Interviewer: The target is the DUF2511 domain-containing protein from Mycobacteroides abscessus: MKTKIIPALMAVGFSFAPMPLMSIAQADPHELHVTGIAWTDGPWPLTVPEGVLRCRNMAVTFTTPDGTTYAVNGTARTKYPGLEPIWKPHPEVSGARMDIGPLLNKGLTLCGNS

The starting antibody Fv, numbered sequentially along each chain, is: VH: QVQLQESGPGLVKPSETLSLTCTVSGFSLSHDAWHWVRQAPGKGLEWLGVIFTDGFKYYNTPFTSRLTISVDTSKNQFSLKLSSVTAADTAVYYCARFNSNDKRHWGQGTLVTVSS VL: EIVLTQSPDFQSVTPKEKVTITCRASQSVFGYVHWYQQKPDQSPKLLIKHTQDLESGIPSRFSGSGSGTDFTLTINSLEAEDAATYYCQQTLSFRHTFGQGTKLEIK

Computed backbone of the complex, before any changes:
């Protein structure tokens, strides 16, 4: 009985991640550029492909490429509109939205504990 | 109110570096996206690139080898350098702030002519 | 790169007529399209953001519509002051692009 050799999945695609690959050493510790393409914390939950997360004083915000800043958590909603306009509907559950917990958790890591 | 003003030489020789500065008043550079856009005489708008104060930036693909955008937060300024210019780089150069929570702001524009 | 193609490139129009300018994207931009007016020797002026949201201070004769790849700017009763060049812009990605422009003149 011969063992089948499984062909390697060698799909060579041109992967264009959104530029820039940040040269990134001196980034403001309260800000993080995030992209759906590089997102590893589950499905990307927003209708925009990228943006900038920020956290200051426990207020987590997301700024889109068109320059709009949205509140990710309740603390930020005192100054900014909520994510609803850019929050993807859940693909399987009618009336539900994609989970933003991972995005919020990433944003909270940007608030320093000093 | 937020104001943006471009400054720099209006005439640049071919093969040299075009260098412009945008001075921002009425608003801090921090926490926003700062853009350069140009317009050749009689032509359309061409987006060049964007920078944030955290060092994040994108350049338009044709310019990636020649374009440098930088920020100086201590002067509330951001800058453009375009190397190896030709007559095709003759244009009005605008700095801009694109923010949908607020009004969008454009500088008045500055004409840069590339000529011998 | 997301290419925006406007139509027409040029239009000569009679006052009070309805004008329609289109913008077609090379891929879906989900409604992240904005419209600008530019008069000679002036910086661009925002008219419409997010496909249909009229900017404060812009006359209500301007409206925007569309979705996905196909977008339209409409001027419902052209005024003489509307003679200008009009541009669409996409902001789906930080790598923005503009349409090539549509010049409107008064007959």
């Amino acid at each position: 009985m011969k063992t089948k050799i499984i062909p390697a999945l060698m799909a060579v695609g041109f992967s264009f991640a959104p530029m820039p690959l940040m040269s990134i050493a001196q980034a403001d510790p309260h800000e993080l550029h995030v992209t759906g393409i590089a997102w590893t914390d589950g499905p990307w939950p927003l209708t925009v492909p990228e943006g900038v997360l920020r956290c200051r004083n426990m207020a987590v915000t997301f700024t889109t490429p068109d320059g709009t800043t949205y509140a990710v958590n309740g603390t930020a909603r005192t100054k900014y509109p909520g994510l609803e306009p850019i929050w993807k509907p859940h693909p399987e559950v009618s009336g539900a939205r994609m989970d933003i917990g991972p995005l919020l958790n990433k944003g909270l890591t940007l608030c320093g504990n000093s | 109110q937020v104001q943006l003003q471009e400054s720099g030489p209006g005439l640049v020789k071919p093969s040299e570096t075009l260098s412009l500065t945008c001075t921002v008043s009425g608003f801090s550079l921090s926490h926003d996206a700062w853009h350069w856009v140009r317009q050749a005489p009689g032509k359309g708008l061409e987006w060049l690139g964007v920078i944030f104060t955290d060092g994040f930036k994108y350049y338009n693909t044709p310019f990636t080898s020649r374009l440098t955008i930088s920020v100086d937060t201590s002067k509330n300024q951001f800058s453009l350098k375009l190397s190896s210019v030709t007559a095709a780089d003759t244009a009005v150069y605008y700095c801009a702030r694109f923010n949908s929570n607020d009004k969008r702001h454009w500088g008045q524009g500055t004409l840069v002519t590339v000529s011998s | 790169e997301i290419v925006l193609t406007q139509s027409p490139d040029f239009q000569s129009v009679t006052p009070k007529e309805k004008v329609t300018i289109t913008c077609r994207a090379s891929q879906s931009v989900f409604g992240y399209v904005h419209w600008y007016q530019q008069k000679p020797d002036q910086s661009p002026k925002l008219l419409i953001k997010h496909t249909q949201d009229l900017e404060s201070g812009i006359p209500s004769r301007f409206s925007g519509s569309g979705s996905g790849t196909d977008f339209t700017l409409t001027i419902n009763s052209l005024e003489a002051e509307d003679a200008a060049t009009y541009y669409c812009q996409q902001t789906l990605s930080f790598r923005h692009t503009f349409g090539q422009g549509t010049k409107l003149e008064i007959k």

Designer: Every structure and binding outcome here comes from computation rather than experiment.

Interviewer: With H: and L: marking the antibody's heavy and light chains, and target residues unprefixed, what do H:K57T, H:Y58F and L:L92I do?

Designer: Predicted affinity rises, making this the template. Without its hydroxyl, H:F58 gives up a hydrogen bond to E50 and rests against H33. L:I92 reaches V48 as well as P49, and H:T57 grazes I24. The pose shifts, costing H:S100 some contacts, and no mutation can be credited alone.

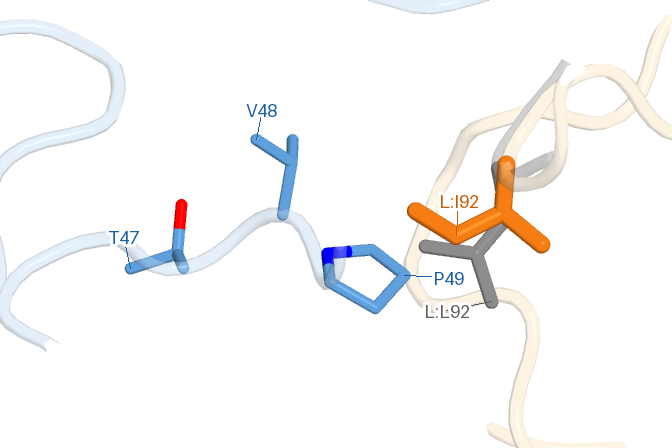
L:L92I beside T47, V48 and P49, with the old side chain gray, the new one orange and target residues blue. Here and below, any dashes link polar atoms that lie close in one sampled model; some don't hold up in repeat predictions, and the text doesn't count them.

Interviewer: What about H:H31E?

Designer: It is predicted to boost binding and is kept. The histidine has no stable contact in the template, whereas the glutamate hydrogen-bonds to Y80. The pose also shifts, adding a backbone hydrogen bond between L:T91 and D66, so the benefit may be partly indirect.

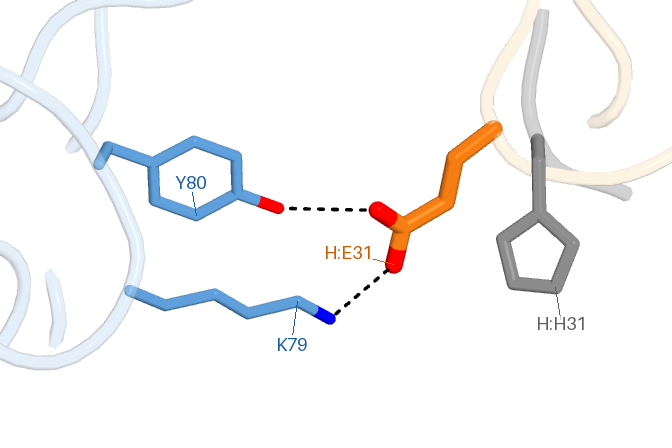
H:H31E near K79 and Y80.

Interviewer: And H:N101T?

Designer: Predicted affinity is about the same, so the template stays. The asparagine only brushes T68 and the threonine makes no lasting contact, suggesting little is at stake here.

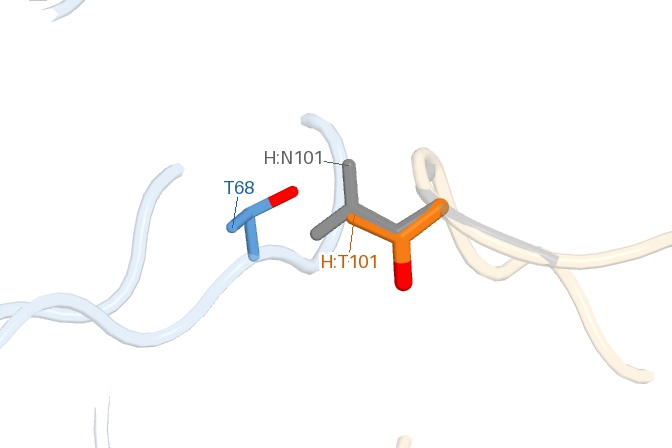
H:N101T near T68, with the old binder overlaid on the new pose.

Interviewer: How does the trial combining H:D54G, H:N99S and L:F94W fare?

Designer: It is predicted to bind far worse and is dropped. No reliable pose emerges, leaving the new contacts unknown. Glycine removes the carboxylate that H:D54 pairs with R54, while tryptophan enlarges a ring already nestled against H33, V52 and P65. Either could matter.

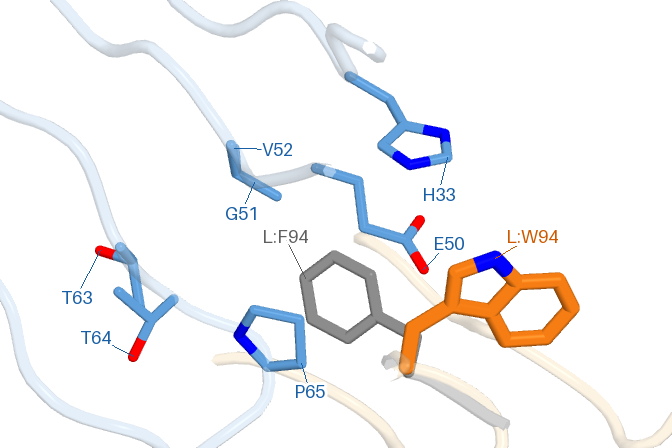
L:F94W overlaid on the earlier pose, among H33, E50, V52 and P65.

Interviewer: What happens with H:D54M, H:F58L and L:T91Y?

Designer: Predicted affinity falls steeply, again without a trustworthy pose, and the template stands. Methionine cannot form the R54 salt bridge, leucine replaces the ring against H33, and tyrosine may be too large where L:T91 hydrogen-bonds to D66. Their effects cannot be separated.

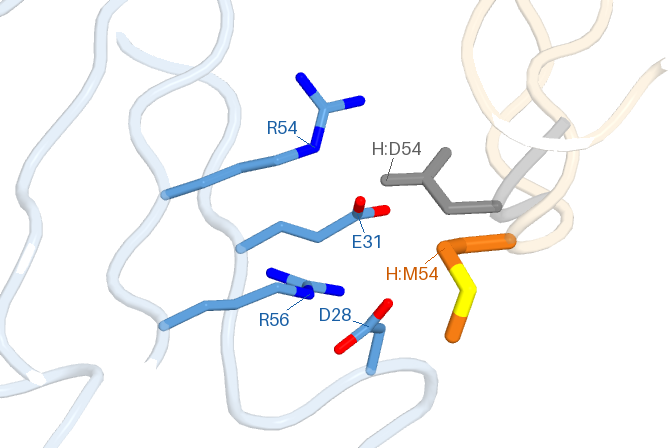
H:D54M overlaid on the earlier pose, near D28, E31, R54 and R56.

Interviewer: What about H:N99S and L:F94W with L:R95P?

Designer: This combination is predicted to bind better and becomes the template. Like the phenylalanine, L:W94 lies against H33, G51, V52 and P65 and keeps its backbone hydrogen bond to E50, though it no longer packs against E50 or T64. The other mutated positions make no steady contact before or after, so contacts don't explain the gain. The result casts suspicion on H:D54G in the earlier trial, unless the proline is what makes the shared mutations acceptable.

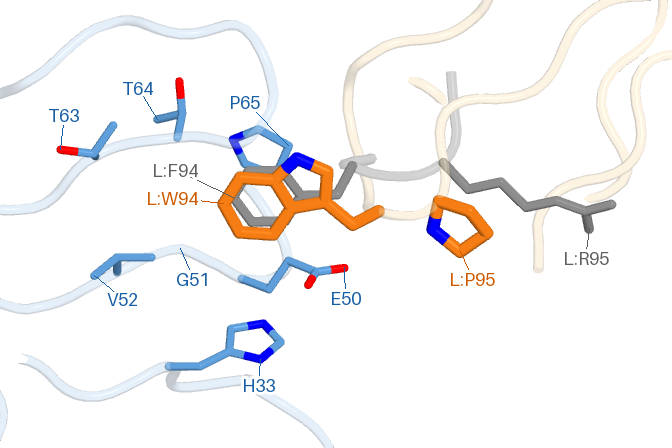
L:F94W and L:R95P with H33, E50, G51, V52 and P65.

Interviewer: What does L:F30L do?

Designer: Predicted affinity rises, and the mutation carries forward. Phenylalanine only skims T47, while leucine settles against it. The smaller, branched side chain probably fits that surface more closely.

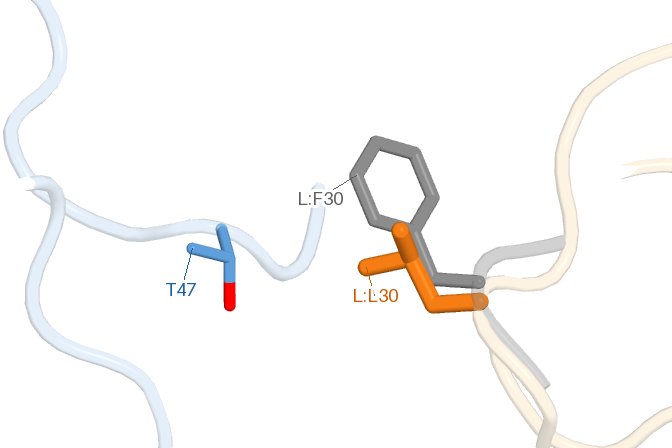
L:F30L beside T47.

Interviewer: And H:G55A, H:F56I and H:R104W together?

Designer: They are predicted to diminish binding greatly and are discarded. Tryptophan reduces the H:R104 salt bridge with D66 to a glancing touch. H:I56 trades H33 for L32, and H:A55 grazes E31 as glycine does. The shifted pose adds packing elsewhere but separates H:D54 from R54 and L:L30 from T47. Losing the salt bridges is a plausible cause, though nothing isolates it.

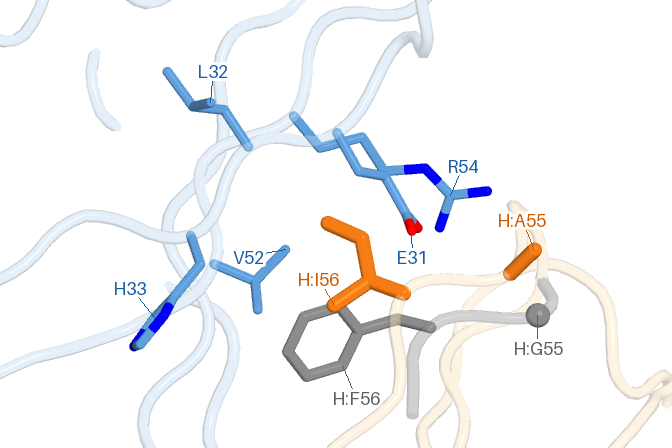
H:F56I and H:G55A near E31, L32, H33, V52 and R54.

Interviewer: How about H:F56S alone?

Designer: Predicted affinity falls sharply, so phenylalanine stays. Its ring covers E31, H33 and V52, whereas serine hydrogen-bonds to R54 in an altered pose. That bond and new contacts elsewhere apparently cannot replace the nonpolar packing.

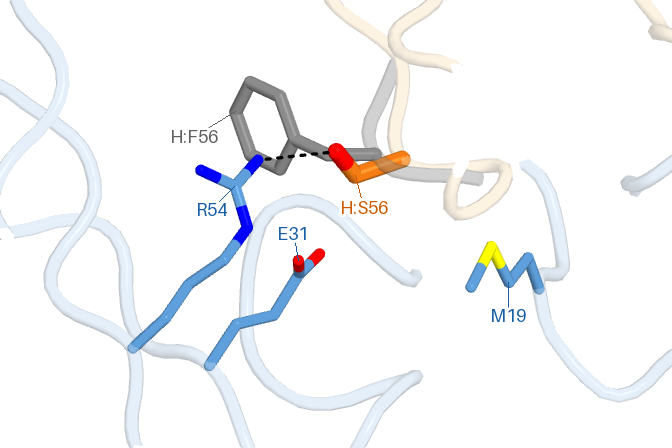
H:F56S near M19, E31 and R54, with the old binder overlaid on the new pose.

Interviewer: What comes of H:F52I, H:D54S and L:Y32G?

Designer: The variant is predicted to bind much worse and is set aside. It cannot be placed reliably on the target. In the template, H:F52 leans on T63, H:D54 pairs with R54, and L:Y32 covers V48 and D66. Removing those rings and that charge together may strip away too much support.

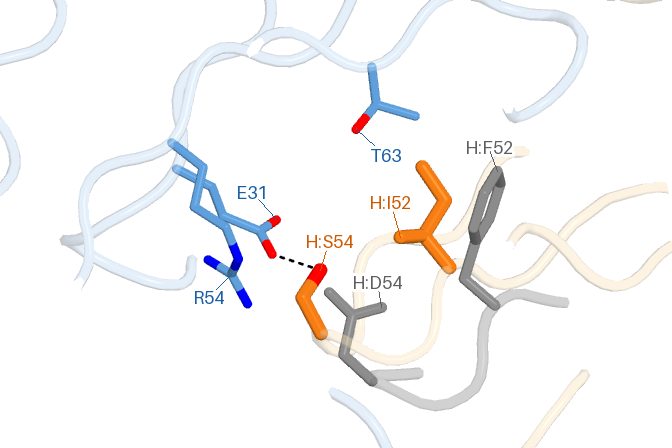
H:D54S and H:F52I with E31, R54 and T63.

Interviewer: And H:F56V?

Designer: Predicted binding hardly changes, and the template is retained. Valine keeps only the E31 contact, but H:F58 picks up V52, H:D54 meets E31, and L:H34 hydrogen-bonds to D66. Compared with serine, this suggests that nonpolar character matters more here than an aromatic ring.

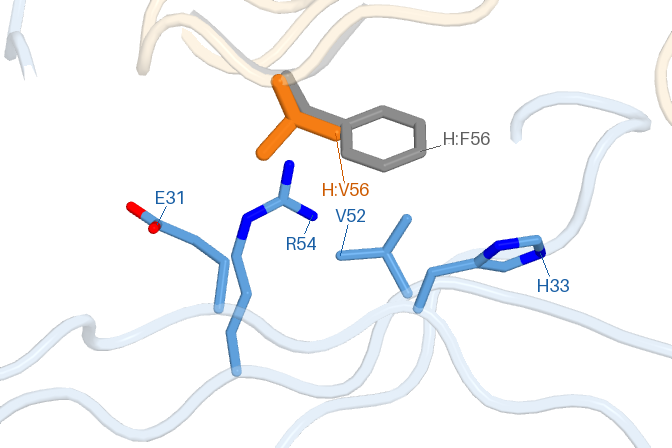
H:F56V among E31, H33, V52 and R54.

Interviewer: What does the L:W94N trial show?

Designer: A large fall in predicted affinity, so tryptophan remains. Asparagine preserves the backbone hydrogen bond to E50 but loses the packing against H33, G51, V52 and P65. The pose moves, and H:F56, H:F58 and L:S93 also lose contacts. The ring appears to steady this whole region.

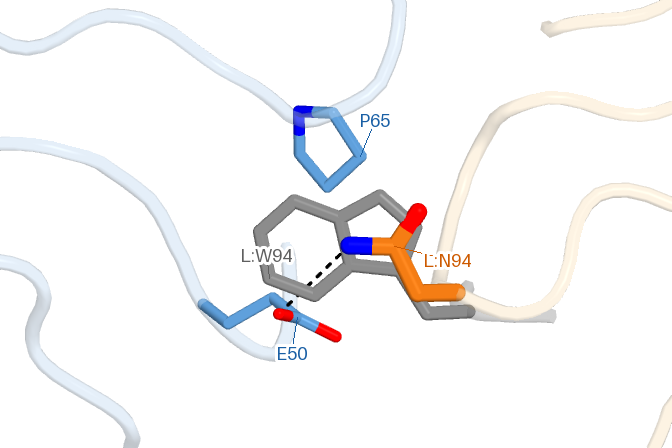
L:W94N near E50 and P65, with the old binder overlaid on the new pose.

Interviewer: What about L:S93Y, L:W94L and L:H96S?

Designer: Together they are predicted to diminish binding severely, and none is kept. With no dependable pose, the cause is uncertain. The mutations replace the tryptophan ring along with residues that hydrogen-bond to the target: L:S93 to E50, and L:H96 to the P65 backbone.

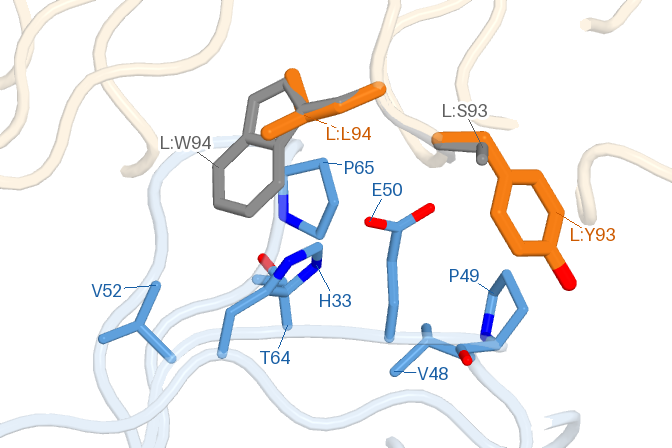
L:W94L and L:S93Y overlaid on the earlier pose, near H33, P49, E50, V52 and P65.

Interviewer: How does H:F58M do?

Designer: It is predicted to bind about as well, leaving the template unchanged. Methionine rests against H33 just as phenylalanine does, so a flexible hydrophobic chain seems sufficient.

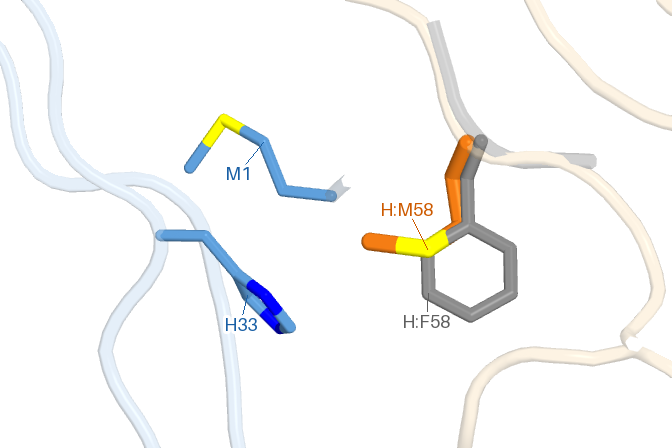
H:F58M beside M1 and H33.

Interviewer: And H:S100A?

Designer: Predicted affinity holds roughly level, and serine stays. Alanine loses the hydrogen bond to T68 but sits against G67 and T68 as well as D66, which may compensate for the missing hydroxyl.

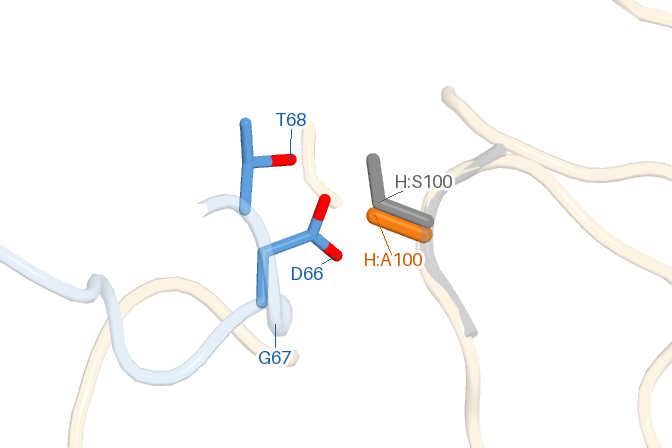
H:S100A with D66, G67 and T68.

Interviewer: Which design is best overall?

Designer: The template carrying H:H31E, H:K57T, H:Y58F, H:N99S, L:F30L, L:L92I, L:F94W and L:R95P. It is predicted to bind far better than the start, with a confidently modelled interface: VH: QVQLQESGPGLVKPSETLSLTCTVSGFSLSEDAWHWVRQAPGKGLEWLGVIFTDGFTFYNTPFTSRLTISVDTSKNQFSLKLSSVTAADTAVYYCARFSSNDKRHWGQGTLVTVSS VL: EIVLTQSPDFQSVTPKEKVTITCRASQSVLGYVHWYQQKPDQSPKLLIKHTQDLESGIPSRFSGSGSGTDFTLTINSLEAEDAATYYCQQTISWPHTFGQGTKLEIK

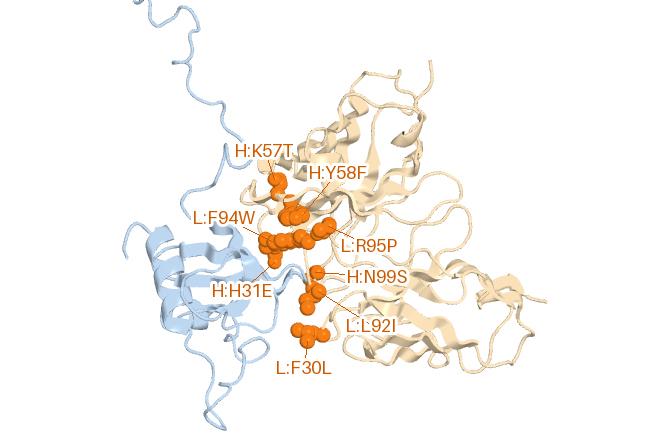
The final complex, with the target pale blue, the binder pale orange and side chains that differ from the start as orange spheres.

Interviewer: What does this target want from a binder?

Designer: The predictions favor nonpolar cover over H33, G51, V52 and P65. That means an aromatic ring at L:94 and hydrophobic side chains at H:56 and H:58, where valine and methionine, respectively, are each tolerated. Leucine at L:30 suits T47, while L:I92, L:Y32 and H:F52 extend the packing to P49, V48 and T63.

They also favor polar partners around D66: the positive charge of H:R104 and hydrogen bonds from L:H50 and L:T91, with L:H96 bonding to the neighboring P65 backbone and L:S93 to E50. H:D54 looks worth keeping for its salt bridge to R54, despite the like charges of D28 and E31 nearby. Glutamate is favored at H:31, although its Y80 bond does not persist in the final model. H:100 accepts alanine, and H:101 accepts threonine.

The clearest things to avoid are small polar residues at H:56 and L:94. Replacing H:D54, H:R104 or L:T91 also looks risky, but that evidence comes only from combined mutations.